A nanobody against a Bacteroidales ferric uptake regulation protein

The surface covered by this nanobody lies on the helices and adjoining loops near the N-terminus of a ferric uptake regulation protein from Bacteroidales. It combines a patch of small and branched hydrocarbon side chains with a border of charged ones. Every structure and every effect on binding described here is predicted by computation, and none is measured.

Target sequence: MNHARQYLIDNGIKPSVQRIAIMKYLFEHRTHPTVDDIFHDLHDAIPTLSRTTVYNTLKLFAEKGAILSLTIDEKKVRFDGYKQRHAHFRCLECDEVFDISLDRDVEFPQEDGLRGFKAVETHVYHRGYCAECAKKKNFNNN

Starting nanobody: EVQLVESGGGVVQPGGSLRLSCVASRINFEDNIMAWYRQTPGNQRDWLATIVDDDDTAYADSVKGRFTVSRDNAKNTVYLQMNSLRPEDTALYYCRDVLPGYWGQGTLVTVSS

In silico complex, binder last:
Amino acid sequence: MNHARQYLIDNGIKPSVQRIAIMKYLFEHRTHPTVDDIFHDLHDAIPTLSRTTVYNTLKLFAEKGAILSLTIDEKKVRFDGYKQRHAHFRCLECDEVFDISLDRDVEFPQEDGLRGFKAVETHVYHRGYCAECAKKKNFNNN
Amino acid sequence: EVQLVESGGGVVQPGGSLRLSCVASRINFEDNIMAWYRQTPGNQRDWLATIVDDDDTAYADSVKGRFTVSRDNAKNTVYLQMNSLRPEDTALYYCRDVLPGYWGQGTLVTVSS
């Protein structure tokens, strides 16, 4: 049985060629792709795929909790098929988004600390300069 | 890291049938999106069919109803069954492992009377 097909079923999503392909893409790519990235990489093998279909599919996956939708980039939404606890870092120079391990000592407020609000998701975003770009800007070499 | 080997091409009369095979070296073959394309001299490769799992397939209009893509995950193989072949089906046929983006070397199909 196809891993992506079963994962969609487990998340209450009816499988289709396009949905399975997009889910497989997200499993295989830890690059935090945009709608355009996914469209360009899959269109040659699924010519009926449109940017609108990719966007609507990713929105459905996020609404069902199958993927993460990242708002770390103010210009475009990025997507992450890796749901285990971690943080994201956006480099302000090269614009890349990186996975960062989230220290197990970092704790998020539970029900008591959230004033009775019901959190659906919690993200840790860092913004700054990645190691390569920080080197080029001489941040650590004074 | 992934190698794809197509086979099953040859010369066949119009109206005939051929089955192409593509053997992949990848261990988690059942997770692959596999596709078939063909190319005539001087033209771009044309998409023919895609298989994302055993039951989820898509076809180009030009081959729908005549060609069937299938897979045997135990043999790491994807197939293209081609029926009712026409002279315009003469081409070099390629398989592709879509998400790493690897191509096979192709197998030649000639349909001639």
């Amino acid at each position: 049985m196809n891993h992506a097909r079963q994962y969609l079923i487990d998340n209450g999503i009816k499988p289709s060629v396009q949905r399975i392909a997009i889910m497989k893409y997200l499993f295989e790519h830890r690059t935090h792709p945009t709608v355009d990235d996914i469209f360009h990489d899959l269109h040659d093998a699924i010519p009926t795929l449109s940017r609108t279909t990719v966007y609507n599919t990713l929105k459905l996956f996020a609404e069902k909790g199958a993927i993460l939708s990242l708002t770390i980039d103010e210009k475009k939404v990025r997507f992450d098929g890796y749901k285990q606890r971690h943080a994201h870092f956006r480099c302000l120079e090269c614009d890349e988004v990186f996975d960062i391990s989230l220290d197990r000592d970092v704790e998020f407020p539970q029900e008591d600390g959230l004033r009775g609000f019901k959190a659906v998701e919690t993200h840790v975003y860092h913004r700054g300069y990645c190691a390569e770009c920080a080197k080029k800007k001489n941040f650590n070499n004074n | 890291e992934v190698q794809l080997v197509e086979s099953g091409g040859g010369v066949v009369q119009p109206g005939g049938s051929l089955r192409l095979s593509c053997v992949a070296s990848r261990i988690n073959f059942e997770d692959n999106i596999m596709a078939w394309y063909r190319q005539t001299p001087g033209n771009q490769r044309d998409w023919l069919a895609t298989i994302v799992d055993d039951d989820d397939t898509a076809y180009a209009d030009s081959v729908k109803g005549r060609f069937t893509v299938s897979r045997d995950n135990a043999k790491n193989t994807v197939y293209l069954q081609m029926n009712s072949l026409r002279p315009e089906d003469t081409a070099l046929y390629y398989c592709r492992d879509v998400l790493p983006g690897y191509w096979g070397q192709g197998t030649l199909v000639t349909v001639s009377s």

Residues are numbered sequentially along each chain, not by an antibody scheme, and mutations are always in the binder. At the start, the binder's Ile33 in CDR1 and Val52 in CDR2 rest on the target helix bearing Val17, Ile20, Ala21 and Lys24. The binder's Tyr37, Trp47 and Thr50 hydrogen bond to the target backbone at Asp44 and Ala45.

Design 1 makes D31N in CDR1 and D54V in CDR2. The Asp31 backbone hydrogen bonds to the target's Lys24, while Asp54 has no lasting contact. The pair is a predicted gain for binding and becomes the best design so far. Asn31 bonds to the backbone of the target's Asn2, and the binder's Glu30 takes up a backbone bond to Lys24. Val54 makes no steady contact. Removing negative charge may help, but neither mutation is tested alone.

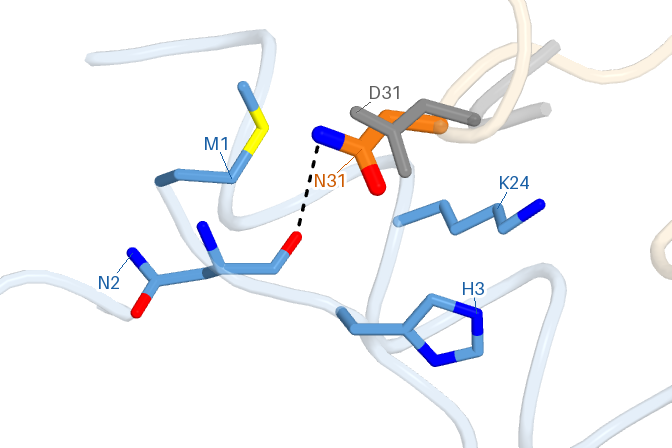
D31N near the target's Asn2 and Lys24, with the old side chain gray, the new one orange and target residues blue. Only one of the repeated predictions is pictured each time, with dashes for its possible hydrogen bonds; only those that persist from model to model count as bonds in the text.

Design 2 combines N28W in CDR1 with R96Y and L99Y in CDR3. Asn28 and Arg96 only graze the target's Met1 and Asp44, respectively, whereas Leu99 lies against its Lys24, Tyr25, Glu28 and His29. In simulations, this variant binds far less favorably than the best design so far. No reliable pose emerges. Tyrosine may fit poorly in the leucine's place, and the positive charge near Asp44 is also gone.

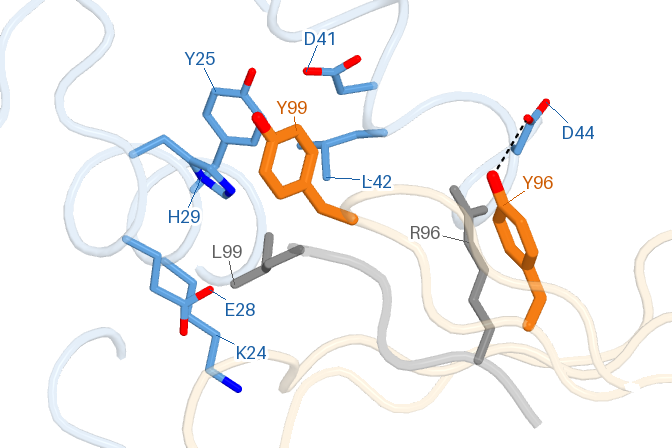
L99Y and R96Y with the target's Lys24, Tyr25, His29 and Asp44.

Design 3 makes E30D in CDR1 and A58M in CDR2. Glu30 bonds to the target's Lys24 through its backbone, and Ala58 has no regular partner. With these mutations, predicted binding is comparable, and neither is kept. Asp30 preserves the bond, which needs no particular side chain. Met58 reaches the target's Val17, Ile46 and Thr48, but the added packing brings no evident benefit here.

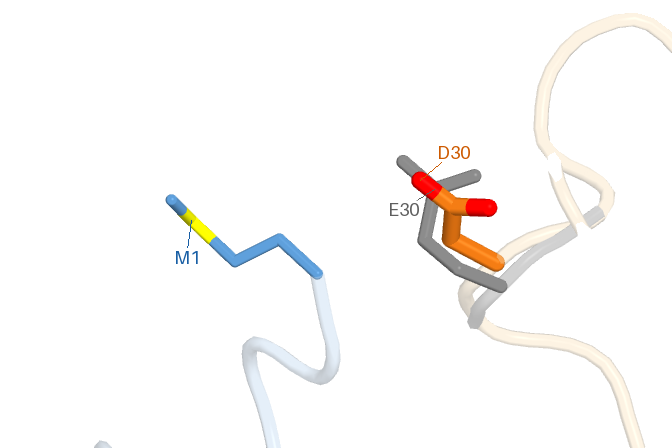
E30D beside the target's Met1.

Design 4 pairs I33L with D53Y. Ile33 sits on the target's Ala21 and Lys24, and Asp53, in CDR2, lies against its Arg5. The prediction is a loss for binding. Tyr53 spreads over the target's His3, Arg5, Ile20 and Lys24, but Leu33 scarcely meets the helix. The binder's Glu30 and Asn32 lose their bonds to Lys24, and its Arg26 loses a salt bridge to the target's Glu28. The new ring apparently does not repay this loosening of CDR1.

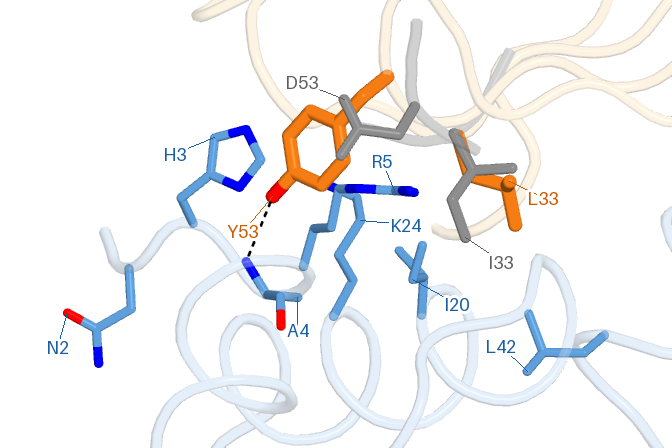
D53Y and I33L among the target's His3, Arg5, Ile20 and Lys24.

Design 5 makes N31H and V52I. Asn31 bonds to the target's Asn2, while Val52 rests on its Val17 and Ile20 and offers a backbone bond to Lys24. The modelled variant binds much less favorably than the best design so far. Ile52 touches more of the helix, and His31 bonds to Lys24, but the backbone bonds from binder positions 30, 32 and 52 to that lysine disappear. Even one extra carbon may be enough to displace the loops.

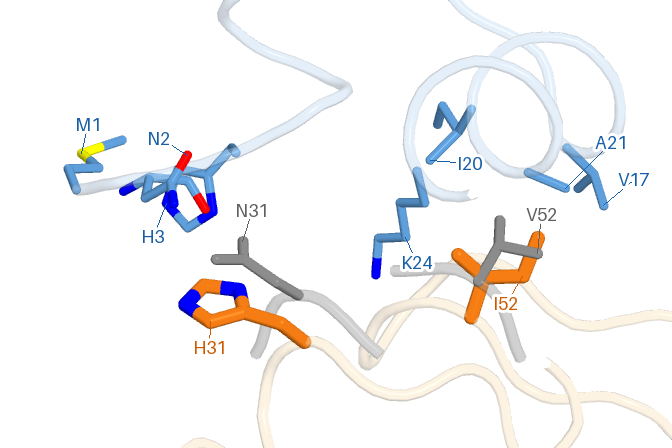
V52I and N31H near the target's Asn2, Val17, Ile20 and Lys24.

Design 6 changes CDR2 with D53F, D56A and T57G. Asp53 touches the target's Arg5, Asp56 forms a salt bridge with that arginine and meets Ile20, and Thr57 brushes Val17. If these mutations are made, binding is expected to be poorer. Phe53 still lies on Arg5, but Ala56 and Gly57 hardly reach Val17. The salt bridge has probably been surrendered for too little, and glycine may also slacken the loop.

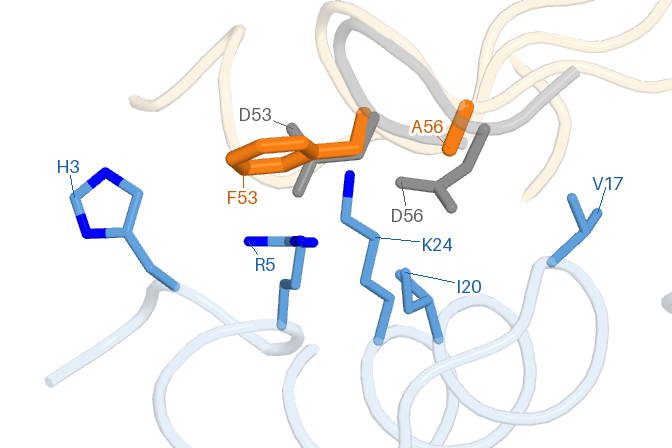
D53F and D56A near the target's Arg5, Val17 and Ile20.

Design 7 combines E30D, A35I and T50A. Glu30 has its backbone bond to the target's Lys24. Ala35 lightly touches the target's Ala45, while Thr50 both presses on that residue and bonds to its backbone. The computed result is a large loss for binding, with no dependable pose. Since E30D is tolerated in design 3, suspicion falls on added bulk at position 35 or the missing hydroxyl at 50.

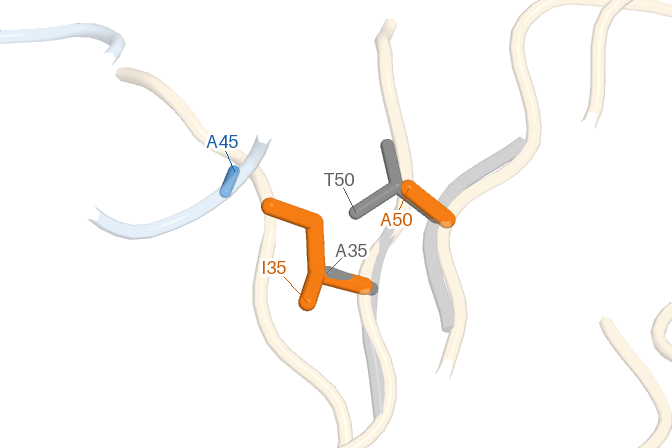
T50A and A35I beside the target's Ala45, overlaid on the earlier design's pose.

Design 8 makes A35V and V52Y, replacing the alanine near the target's Ala45 and the valine on its Val17 and Ile20. In simulations, the variant binds far less favorably than the best design so far and has no convincing placement. Both mutations add volume where the proteins already meet, so crowding is a plausible cause.

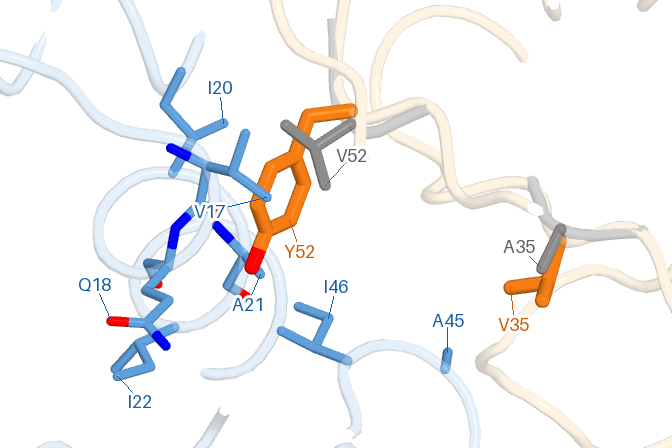
V52Y and A35V near the target's Val17, Ile20, Ala21 and Ala45, overlaid on the earlier design's pose.

Design 9 alters CDR1 with E30F, N31F and I33V. The original residues contact the target's Lys24, its Asn2, and its Ala21 and Lys24, respectively. With these mutations, predicted binding is much poorer. Phe31 lies on Asn2 and His3 and bonds to Lys24, but Phe30 has no stable contact and Val33 no longer reaches Ala21. The binder's Leu99 also stops packing on the target's His29. Contact at the target's N-terminus seems a poor substitute for a close fit on the helix.

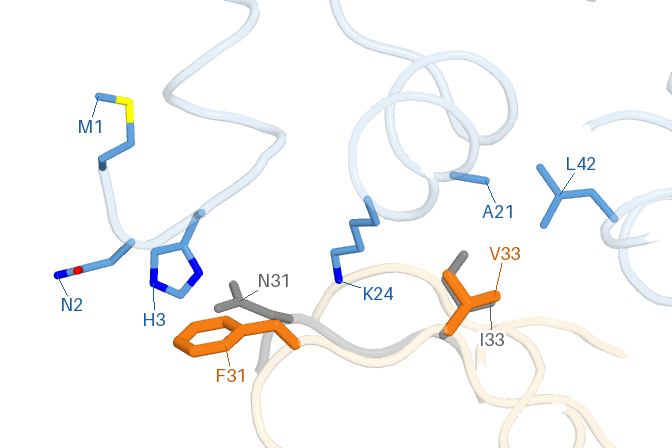
N31F and I33V near the target's Asn2, His3, Ala21 and Lys24.

Design 10 pairs N28M with D53W. Asn28 skims the target's Met1, and Asp53 lies against its Arg5. The pair is a large predicted loss for binding. No trustworthy pose is available to explain it, although tryptophan may be awkward beside the target's charged Arg5 and Lys24.

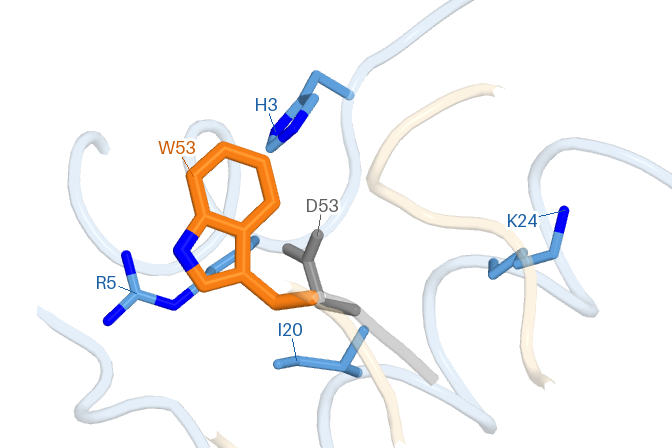
D53W among the target's His3, Arg5, Ile20 and Lys24.

Design 11 makes I33R and V52I, changing the residues that cover the target's Ala21 and Lys24 and its Val17 and Ile20. The modelled variant binds much less favorably than the best design so far, and its position is uncertain. Arginine would bring positive charge to a hydrocarbon contact beside a lysine, and Ile52 may again crowd the helix.

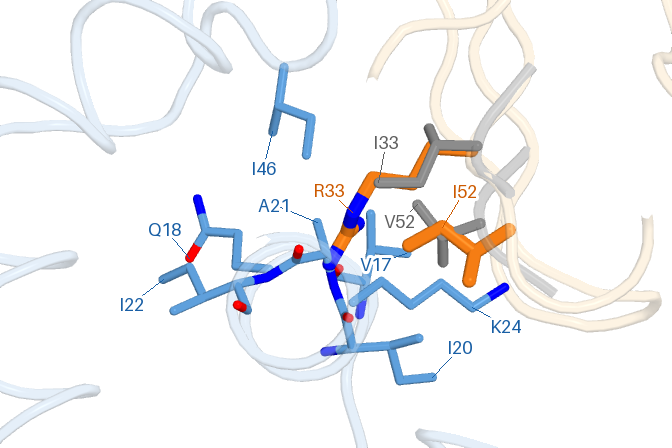
I33R and V52I near the target's Val17, Ile20, Ala21 and Lys24, overlaid on the earlier design's pose.

Design 12 combines E30V, T50S and V52M. Glu30 bonds to the target's Lys24, Thr50 holds its Ala45, and Val52 covers its Val17 and Ile20. If these mutations are made, binding is expected to be far poorer. No clear pose is found. Serine retains a hydroxyl, but both it and methionine lack the branching that may let the original residues fit closely.

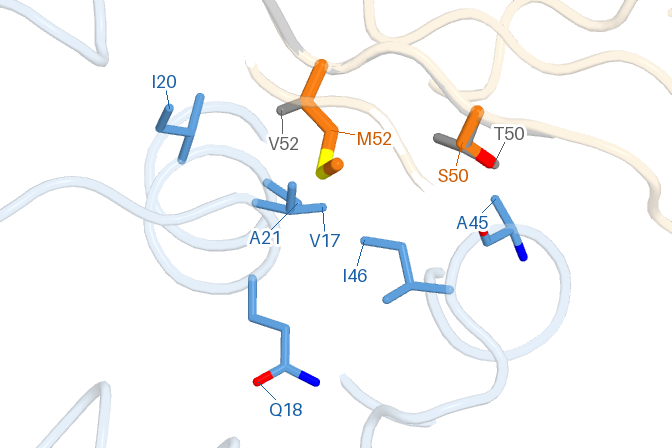
V52M and T50S near the target's Val17, Ile20 and Ala45, overlaid on the earlier design's pose.

Design 13 makes N32A, D56F and A58M. The Asn32 backbone bonds to the target's Lys24, Asp56 pairs with its Arg5 and touches Ile20, and Ala58 has no steady contact. Together they are a predicted gain for binding, and all are carried forward in the new best design so far.

Phe56 gives up the salt bridge but lies across the target's Arg5, Pro15, Ser16, Val17 and Ile20, while Met58 covers its Val17, Ile46 and Thr48. Ala32 keeps the backbone bond, and the binder's Asn31 now bonds to the target's Lys24 and Glu28. Burial of this largely nonpolar patch probably helps. Met58 brings no gain in design 3, which points toward Phe56 or the combination without isolating either.

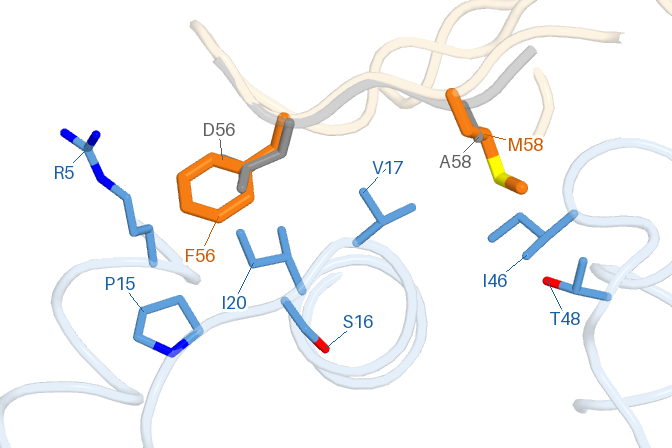
D56F and A58M with the target's Arg5, Pro15, Val17, Ile20 and Ile46.

Design 14 makes V52F, D53E and F56Y. Val52 rests on the target's Val17 and Ile20, Asp53 now touches Ile20, and Phe56 spans the patch from Arg5 to Ile20. In simulations, this variant binds far less favorably than the best design so far. Glu53 gains a salt bridge to the target's Lys24, but Phe52 shifts to Val17 and Ile46, and Tyr56 retains only Val17. The binder's Arg26 salt bridge also breaks. The larger residues appear to push CDR2 off Ile20.

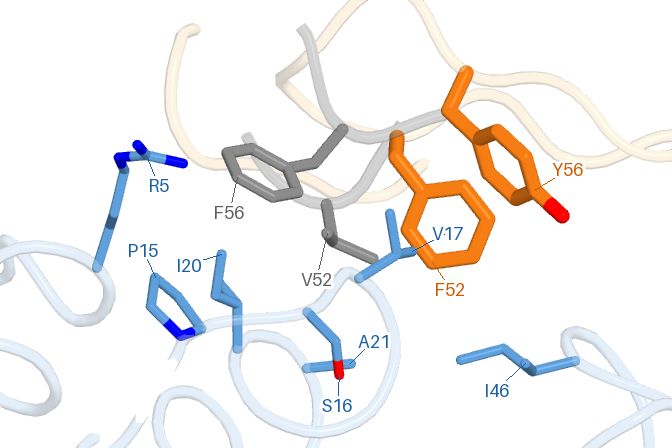
V52F and F56Y near the target's Pro15, Val17, Ile20 and Ile46.

Design 15 pairs V52S with F56T, replacing two residues that share the target's Val17 and Ile20. With these mutations, predicted binding is much poorer, and no credible pose remains. Small polar side chains presumably leave this hydrophobic surface poorly covered.

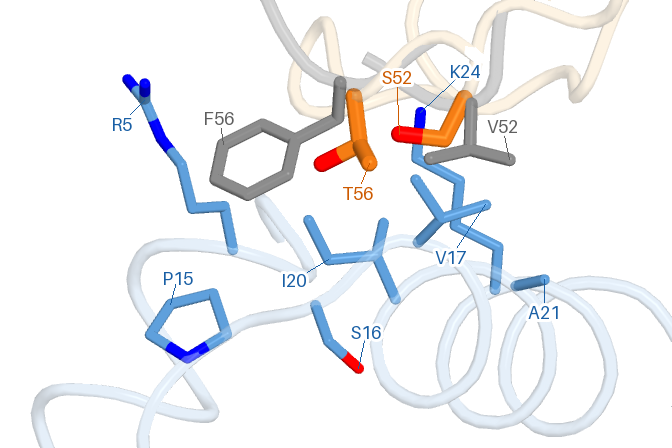
F56T and V52S near the target's Pro15, Val17 and Ile20, overlaid on the earlier design's pose.

Design 16 makes N28R and N31R. Asn28 grazes the target's Met1, and Asn31 bonds to its Glu28 and the backbone of Lys24. The pair makes little predicted difference to binding and is not kept. Arg28 still only skims Met1, and Arg31 turns to lie against it. The Asn31 bonds thus seem dispensable, perhaps because water can replace them at the edge of the interface.

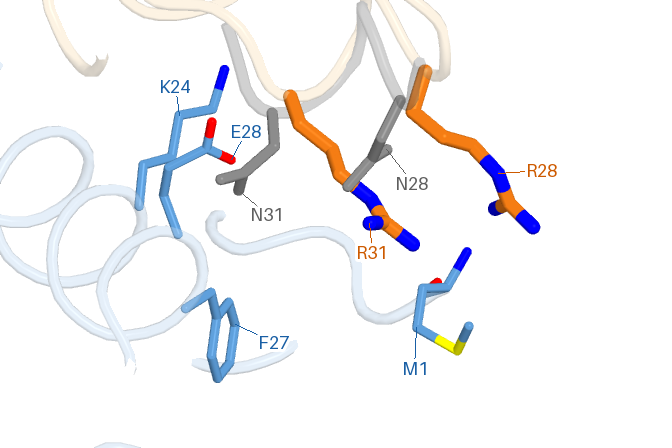
N31R and N28R near the target's Met1, Lys24 and Glu28.

Design 17 combines N28D with F56L. Asn28 lies marginally against the target's Met1, and Phe56 covers its Arg5, Pro15, Ser16, Val17 and Ile20. The modelled variant binds less favorably than the best design so far. Asp28 has no lasting contact, and Leu56 keeps only Ser16. CDR1 moves its bonds toward the target's N-terminus, and the binder's Arg26 salt bridge is lost. Hydrophobicity alone seems insufficient at 56 without the breadth of the ring, though Asp28 may contribute.

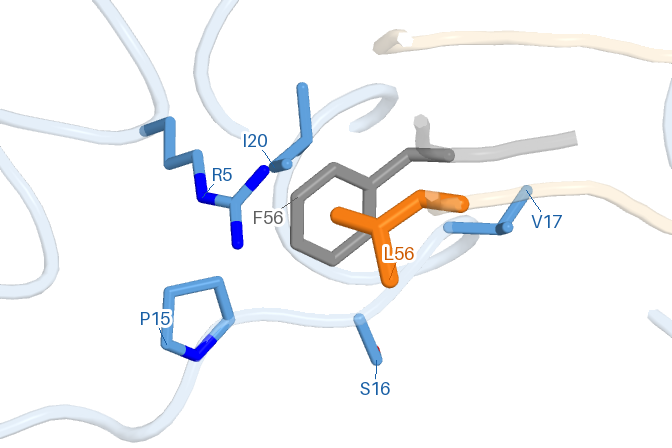
F56L with the target's Arg5, Pro15, Ser16, Val17 and Ile20.

Design 18 makes E30G and N31L. Glu30 bonds to the target's Lys24 through its backbone, and Asn31 engages Lys24 and Glu28. If these mutations are made, binding is expected to be comparable, so the best design so far stands. Gly30 maintains the bond without any side chain, and Leu31 rests on the target's Lys24 and Phe27, apparently an even trade for the hydrogen bonds.

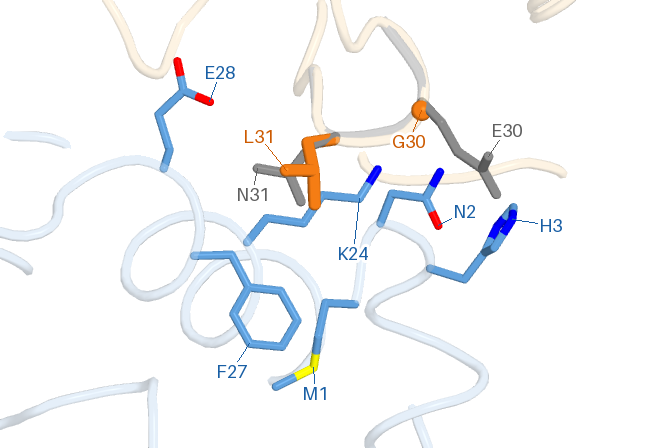
N31L and E30G near the target's Lys24, Phe27 and Glu28.

The best design overall is design 13, which carries D31N, N32A, D54V, D56F and A58M. It is predicted to bind far better than the starting nanobody, and its interface is modelled with confidence.

Final nanobody: EVQLVESGGGVVQPGGSLRLSCVASRINFENAIMAWYRQTPGNQRDWLATIVDVDFTMYADSVKGRFTVSRDNAKNTVYLQMNSLRPEDTALYYCRDVLPGYWGQGTLVTVSS

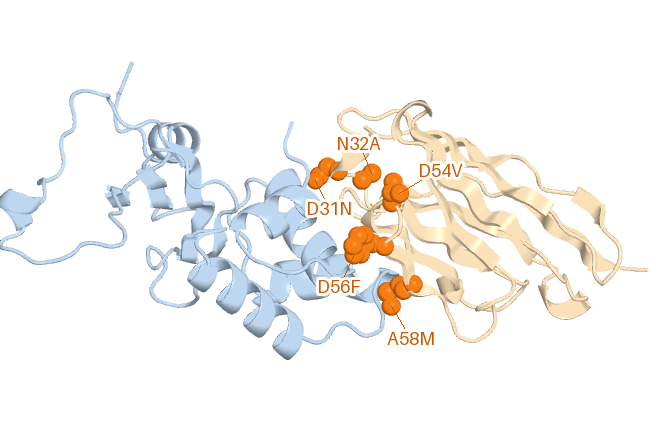
The final complex, with the target pale blue, the binder pale orange and the side chains that differ from the start as orange spheres.

For this target, the predictions favor close nonpolar coverage of its Val17, Ile20 and Ala21. On the binder, that means valine at 52, isoleucine at 33 and a broad phenylalanine ring at 56, with methionine at 58 reaching toward the target's Ile46. Every design that replaces Val52, Ile33 or Phe56 fares worse, although each also carries other mutations.

Around this core, the predictions favor binder backbone bonds to the target's Lys24, the Arg26 salt bridge to its Glu28, and Leu99 against its Tyr25 and His29. A small Ala35 and the hydroxyl and branching of Thr50 suit the approach to the target's Ala45, alongside the untested framework residues Tyr37 and Trp47. Binder positions 28, 30 and 31 accept some quite different side chains, though all designs with rings there lose ground. The changes to avoid are a different size at 52, charge at 33, bulk at 35 or 53, and any new contact that comes at the expense of the fit along the target's central helix.